The target is excisionase, with the sequence: MYLTLQEWNARQRRPRSLETVRRWVRECRIFPPPVKDGREYLFHESAVKVDLNRPVTGSLLKRIRNGKKAKS

The starting minibinder had the sequence: SPELERERVYRQAASGLAELILQIADSSEEETYRRLSSFFAAAARQSPLHKEMLAEAGRDIANALLRSGDLAEKYHRIARIILKIIAQQ

The predicted pose of the binder on its target:
């Protein structure tokens, strides 16, 4: 199931401006990458914003063990 | 460079999967399987590269979860589901 950029943003814990989300698409910060259908992007319903600057496995384990939520 | 592109996609896939795991940590086993299966299918639909890199990232993350005996059992269950989905590809 696919969502518009607006629908996807509205479902996020911290919705951002649409320009911010468009910037994330341009910067390849959404996985799976949105598919362009004509003039709009279509997001997979489980697409997430990714942080490409941090170690993934270690960060995941730390977040699980501490139980602390990122400020979102 | 093809090698740099593979590394970029691996990091995107690993990060995306890690975020999804945290989002579904309290979900039922059925919902967990549905969400993970759909995520892997979407990556496979994007390209063979995305499929391969998510499978590699999934194995790495699942193994790390399973090796960590101090984690709540729900994370070991999630890891086993990930490996099952990868094996079914």
């Amino acid at each position: 199931m696919y969502l518009t950029l607006q629908e996807w943003n509205a479902r996020q814990r911290r919705p951002r401006s649409l320009e911010t989300v468009r910037r994330w698409v341009r910067e390849c910060r959404i996985f799976p990458p949105p598919v362009k259908d004509g003039r709009e992007y279509l997001f997979h319903e489980s697409a997430v914003k990714v942080d490409l600057n941090r170690p993934v496995t270690g960060s995941l384990l730390k977040r699980i063990r501490n139980g602390k939520k990122a400020k979102s | 460079s093809p090698e740099l592109e593979r590394e970029r996609v691996y990091r995107q896939a690993a990060s995306g999967l890690a975020e999804l795991i945290l989002q579904i940590a309290d979900s039922s086993e059925e919902e967990t399987y549905r969400r993970l299966s759909s995520f892997f299918a979407a990556a496979a639909r994007q390209s063979p590269l995305h499929k391969e890199m998510l499978a590699e990232a999934g194995r790495d993350i699942a193994n790390a979860l399973l090796r960590s005996g101090d984690l709540a059992e729900k994370y070991h269950r999630i890891a086993r589901i990930i490996l099952k989905i990868i094996a079914q590809q």

All structures and binding outcomes here are computational predictions, not experimental measurements.

The first candidate changed binder serine 15 to asparagine, glutamine 46 to histidine and leucine 71 to isoleucine. Ser15 had touched target Val50 and hydrogen-bonded to the Asp51 backbone, while Gln46 lay against target Pro33 and Leu71 against target Arg65. The candidate was predicted to perform like the starting design, which remained the incumbent. Asn15 kept Val50 but lost the hydrogen bond, His46 stayed on Pro33, and Ile71 shifted to Ile64.

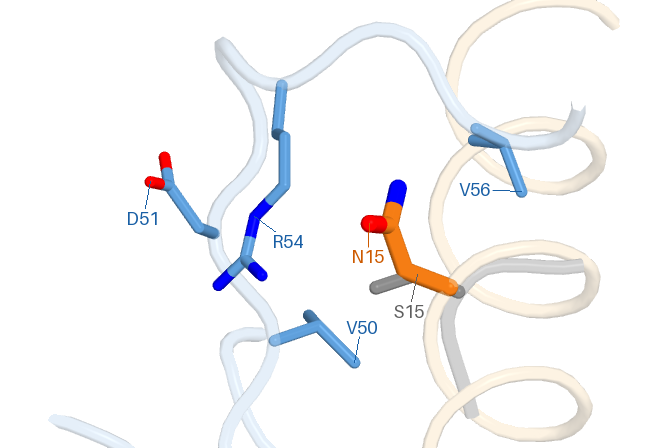
Serine 15 to asparagine near target Val50 and Asp51, with the old side chain gray, the new one orange and target residues blue. Here and below, any dashes link polar atoms that lie close in one sampled model; some don't hold up in repeat predictions, and the text doesn't count them.

Next came glycine 16 to isoleucine, where the binder's first helix grazed target Val48 and Val50. The predicted verdict was greatly reduced binding. No reliable complex emerged, perhaps because the helix lay too close to the target to admit a branched side chain.

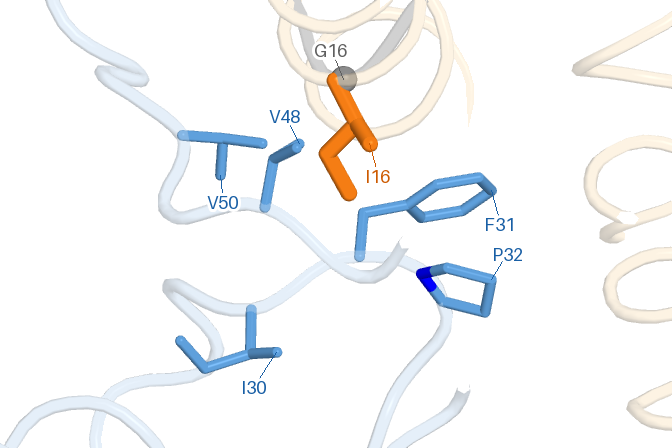
Glycine 16 to isoleucine, overlaid on the earlier pose, near target Phe31, Val48 and Val50.

Serine 15 to alanine was then combined with glutamine 46 to histidine and leucine 71 to isoleucine, at the positions facing target Val50, Pro33 and Arg65. Together they appeared to favor predicted binding, and this became the incumbent. The new contacts matched the first candidate's, and only position 15 differed, so alanine was preferable to asparagine there. A methyl group probably suited nonpolar Val50 better than an amide did.

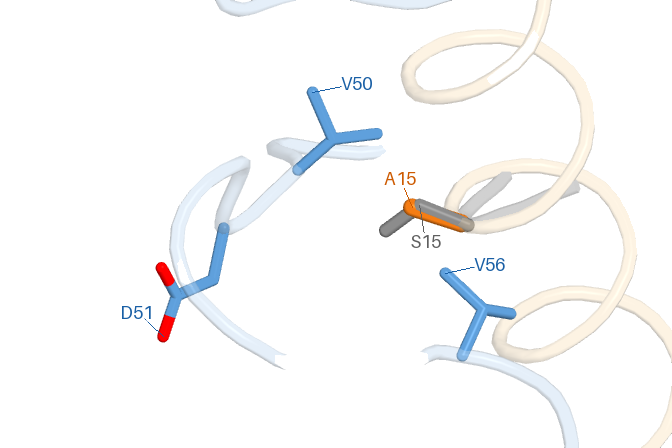
Serine 15 to alanine near target Val50, Asp51 and Val56.

Isoleucine 61 to tyrosine altered a residue that only skimmed target Val56, Thr57 and Leu60. It left predicted binding about as it was and was not kept. The ring settled against Leu60, apparently for no net gain.

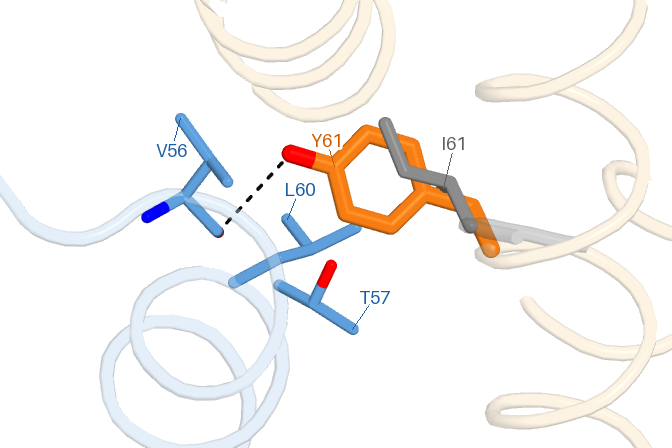
Isoleucine 61 to tyrosine near target Val56, Thr57 and Leu60.

Another candidate combined proline 2 to glutamate, histidine 46 to lysine and isoleucine 71 to valine. Pro2 had no lasting target contact, His46 touched target Pro33, and Ile71 touched target Ile64. Versus the incumbent, this was predicted to be the weaker binder. The contacts were unchanged and did not explain the decline, although valine offers less nonpolar surface than isoleucine.

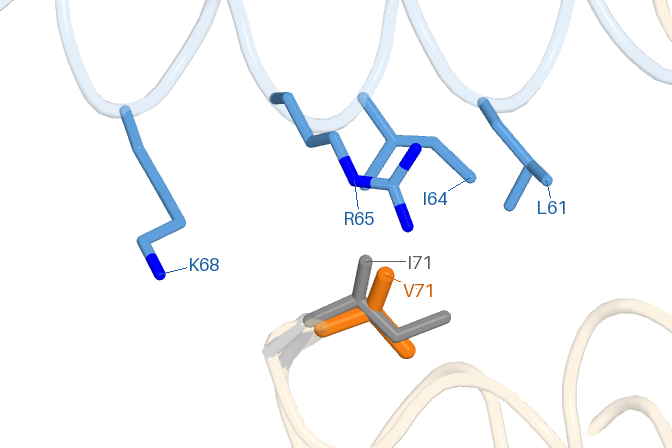
Isoleucine 71 to valine near target Leu61, Ile64 and Arg65.

Glutamine 23 to phenylalanine, at the fringe of target Val48, accompanied histidine 46 to methionine, against target Pro33. The binder bearing both underperformed the incumbent in prediction. Phe23 found no steady partner, while Met46 retained Pro33. An unburied aromatic ring or the loss of histidine could have been responsible.

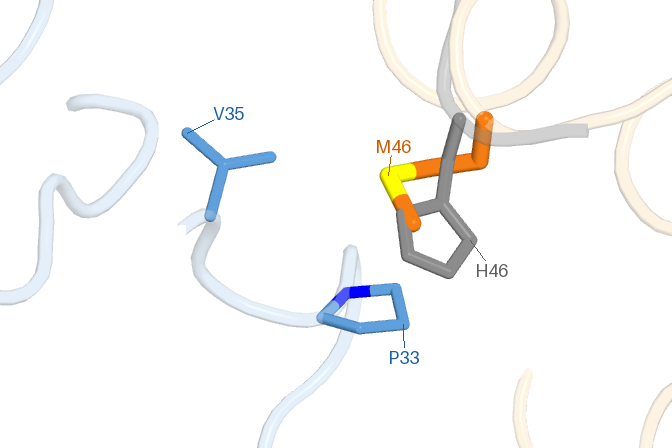
Histidine 46 to methionine near target Pro33 and Val35.

Glycine 16 to leucine followed, at a site lightly touching target Phe31, Val48 and Val50. The computed verdict was sharply reduced binding, with no dependable pose. Leucine branches farther from the backbone than isoleucine, so their shared result suggested that bulk itself was the problem.

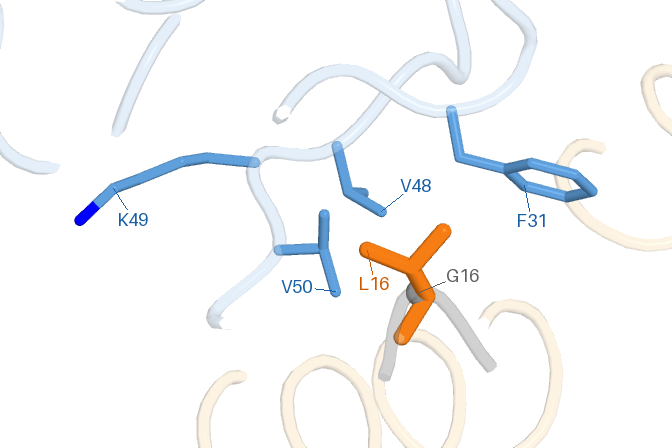
Glycine 16 to leucine near target Phe31, Val48 and Val50.

Glycine 16 to phenylalanine, at that same site, came with serine 38 to glutamine and aspartate 70 to tyrosine. Ser38 had hydrogen-bonded to target His44, and Asp70 had formed a salt bridge with target Arg65. Collectively, they appeared to disfavor predicted binding strongly. The complex could not be placed with confidence. Crowding at position 16 might have sufficed, leaving the other substitutions impossible to judge.

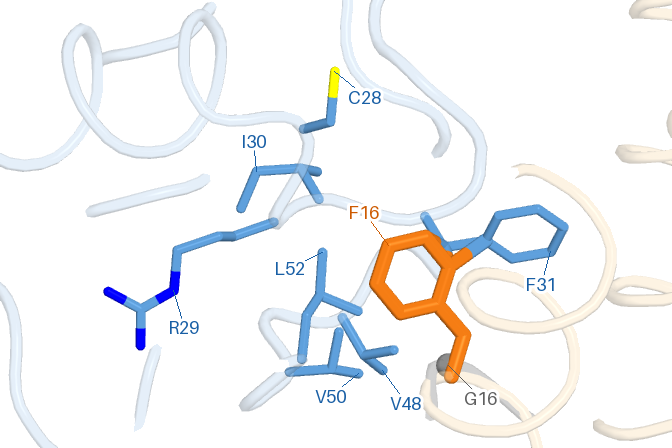
Glycine 16 to phenylalanine near target Phe31, Val48 and Val50.

Leucine 20 to phenylalanine changed a residue that scarcely reached target Ser46. Its predicted effect was to strengthen binding, and it joined the incumbent. The larger ring rested on Ser46, plausibly closing a gap. The gain came despite binder Gln12 leaving target Phe31, binder Arg34 losing its salt bridge to target Glu45, and binder Arg35 losing its hydrogen bond to Ser46.

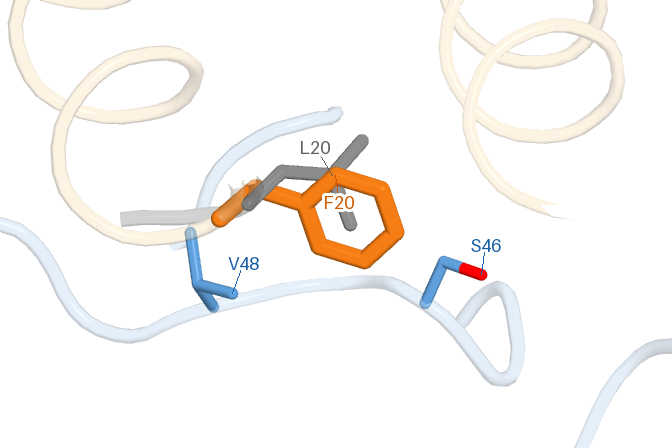
Leucine 20 to phenylalanine near target Ser46 and Val48.

Arginine 11 to proline was paired with phenylalanine 20 to lysine. By then Arg11 only brushed target Leu52 and Val56, while Phe20 lay on target Ser46. Versus the incumbent, this was predicted to be the stronger binder, and both substitutions were carried forward. Pro11 remained marginal, but Lys20 hydrogen-bonded to the Ser46 backbone, a natural partner for an amino group. Elsewhere, binder Gln12, Ser38 and Ala42 lost their contacts with target Cys28, His44 and Pro32, respectively. The new bond may have helped, but neither substitution was tested alone.

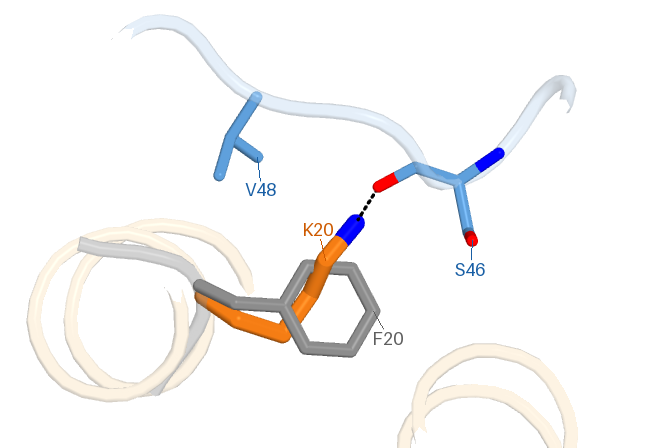
Phenylalanine 20 to lysine near target Ser46 and Val48.

Serine 68 to arginine, loosely beside target Leu61 and Arg65, came with tyrosine 75 to phenylalanine, against target Ile64. The resulting binder was predicted to perform like the incumbent and was set aside. Phe75 retained Ile64 without the hydroxyl. Arg68 reached Leu61 but brought positive charge near Arg65, so packing and repulsion may have cancelled.

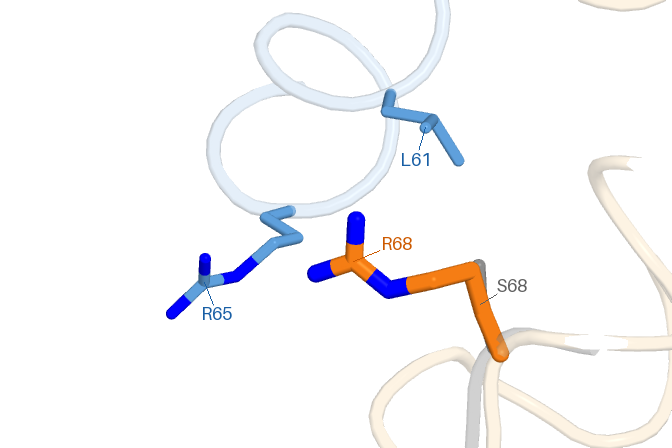
Serine 68 to arginine near target Leu61 and Arg65.

The next candidate combined glutamine 12 to arginine, phenylalanine 39 to threonine and aspartate 70 to serine. Gln12 had touched target Leu52, and Phe39 had spanned target Phe31, Pro32, Ser46 and Val48. Asp70 had paired with target Arg65 and made a backbone hydrogen bond to Lys68. The predicted verdict was much reduced binding. Arg12 gained packing and a hydrogen bond at Cys28, but Thr39 merely grazed Ser46, Ser70 managed only a hydrogen bond to Arg65, and binder Ala43 left Phe31. Losing both the hydrophobic cover and the salt bridge probably outweighed the gain.

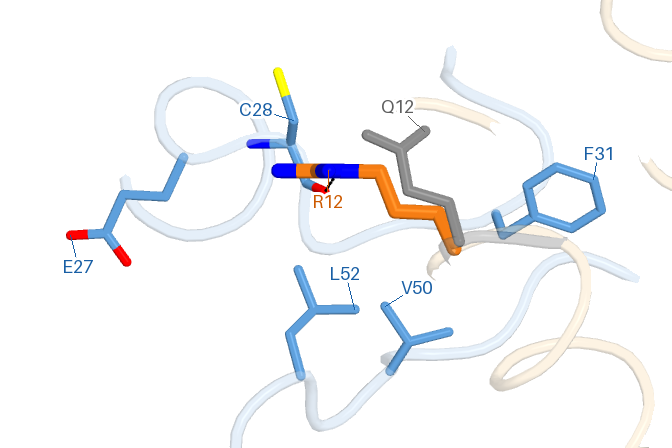
Glutamine 12 to arginine near target Cys28, Phe31 and Leu52.

Alanine 15 to tyrosine replaced the methyl group resting on target Val50. On its own, it appeared to disfavor predicted binding heavily. Yet Tyr15 touched Val50, Asp51, Leu52, Arg54 and Val56, and hydrogen-bonded to the Asp51 and Arg54 backbones. These contacts did not explain the loss, but accommodating the ring may have strained a close fit.

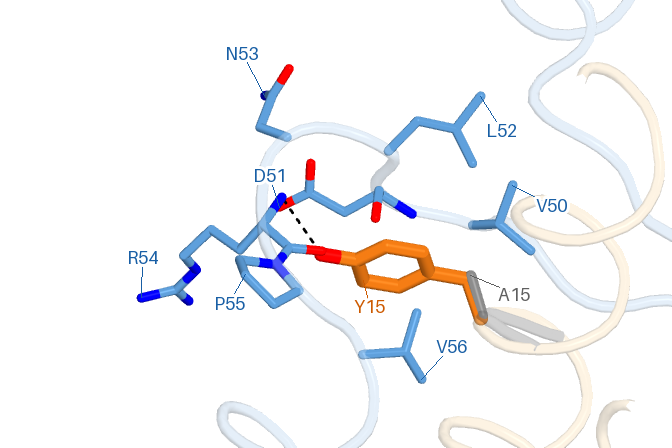
Alanine 15 to tyrosine near target Val50, Asp51, Arg54 and Val56.

Alanine 42 to leucine enlarged a residue lying against target His44. Its computed effect was to weaken binding greatly. Leu42 added contact with Pro32, but binder Phe39 lost Pro32 and Ser46, suggesting that leucine had displaced its neighbor.

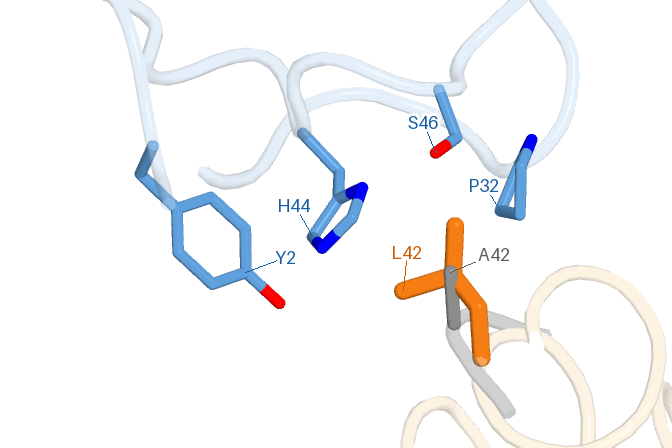
Alanine 42 to leucine near target Pro32, His44 and Ser46.

Phenylalanine 39 to methionine altered the residue covering target Phe31, Pro32, Ser46 and Val48. The variant was predicted to bind about as well as the incumbent, which stayed. Met39 held all those partners except Val48, although binder Ala43 and His50 lost Phe31. A sizable nonpolar side chain seemed adequate without being aromatic.

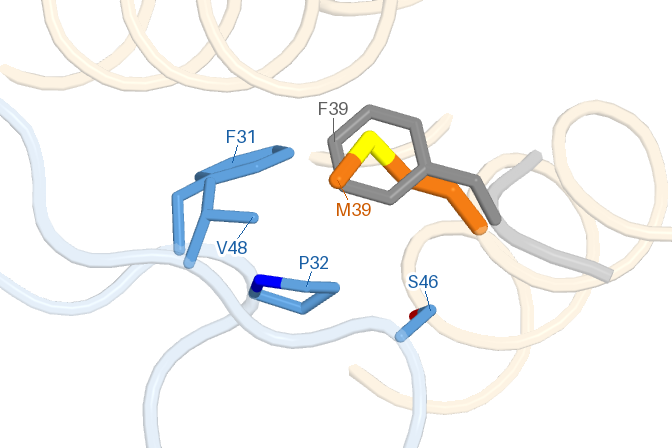
Phenylalanine 39 to methionine near target Phe31, Pro32, Ser46 and Val48.

Alanine 15 to tryptophan, lysine 20 to arginine and glutamine 23 to tyrosine came together. The old residues had respectively touched target Val50, hydrogen-bonded to target Ser46 and skimmed target Val48. This binder fell far short of the incumbent in prediction. Trp15 made tyrosine's contacts and also reached Ser59, Arg20 touched Ser46 without the hydrogen bond, and Tyr23 had no stable partner. Bulk at position 15 was again a suspect, though not isolated here.

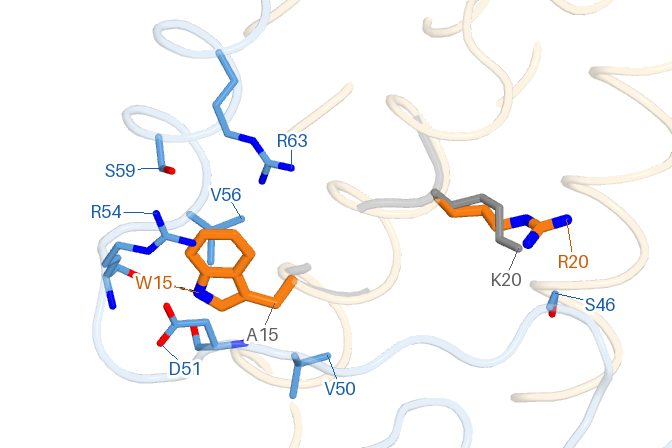
Alanine 15 to tryptophan and lysine 20 to arginine near target Ser46, Val50, Asp51 and Arg54.

Alanine 13 to isoleucine accompanied phenylalanine 39 to histidine. Both old residues had touched target Phe31, with Phe39 extending to Pro32, Ser46 and Val48. The computed verdict was severely reduced binding, and no trustworthy pose was found. Isoleucine may have crowded Phe31, or histidine may have been too polar for that patch.

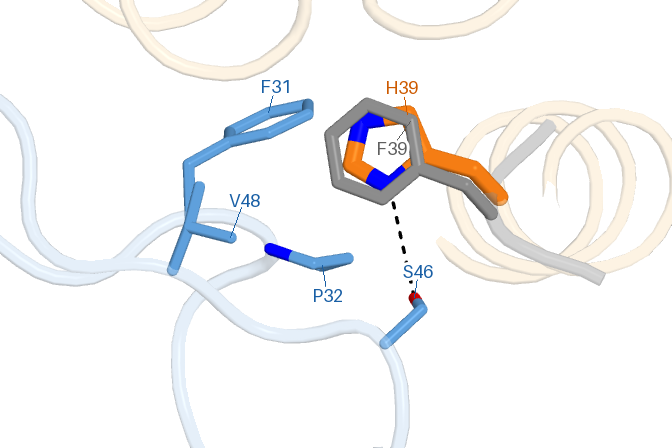
Phenylalanine 39 to histidine near target Phe31, Pro32, Ser46 and Val48.

The best design was therefore the incumbent carrying Pro11, Ala15, Lys20, His46 and Ile71. It had a confidently modelled interface and far better predicted binding than the start.

Its sequence was: SPELERERVYPQAAAGLAEKILQIADSSEEETYRRLSSFFAAAARHSPLHKEMLAEAGRDIANALLRSGDIAEKYHRIARIILKIIAQQ

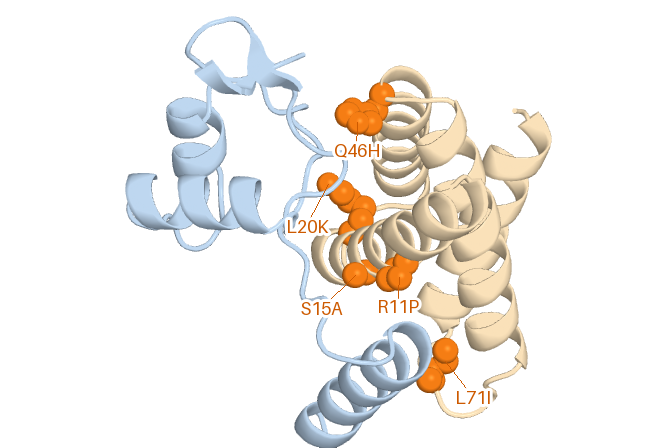
The final complex, with the target pale blue, the binder pale orange and side chains that differ from the start as orange spheres.

The predictions favor a binder that lies close against the target's Phe31, Val48 and Val50, with glycine at position 16 and alanine at 15. Alanine is also favored at 42, beside target His44, and is the cautious choice at 13. Position 39 calls for a large nonpolar residue, phenylalanine or methionine, over target Phe31 and Pro32. Position 20 benefits from reaching target Ser46, through phenylalanine or, at least alongside Pro11, lysine.

The best model also places binder His46 on target Pro33, Leu22 on Leu60, and Ile71 and Tyr75 on Ile64, with binder Glu19 and Asp70 pairing with target Arg63 and Arg65. The individual worth of these contacts was not established. The predictions argue most clearly against bulk at positions 15, 16 and 42, even when it adds contacts, and more tentatively against small or polar residues at 39.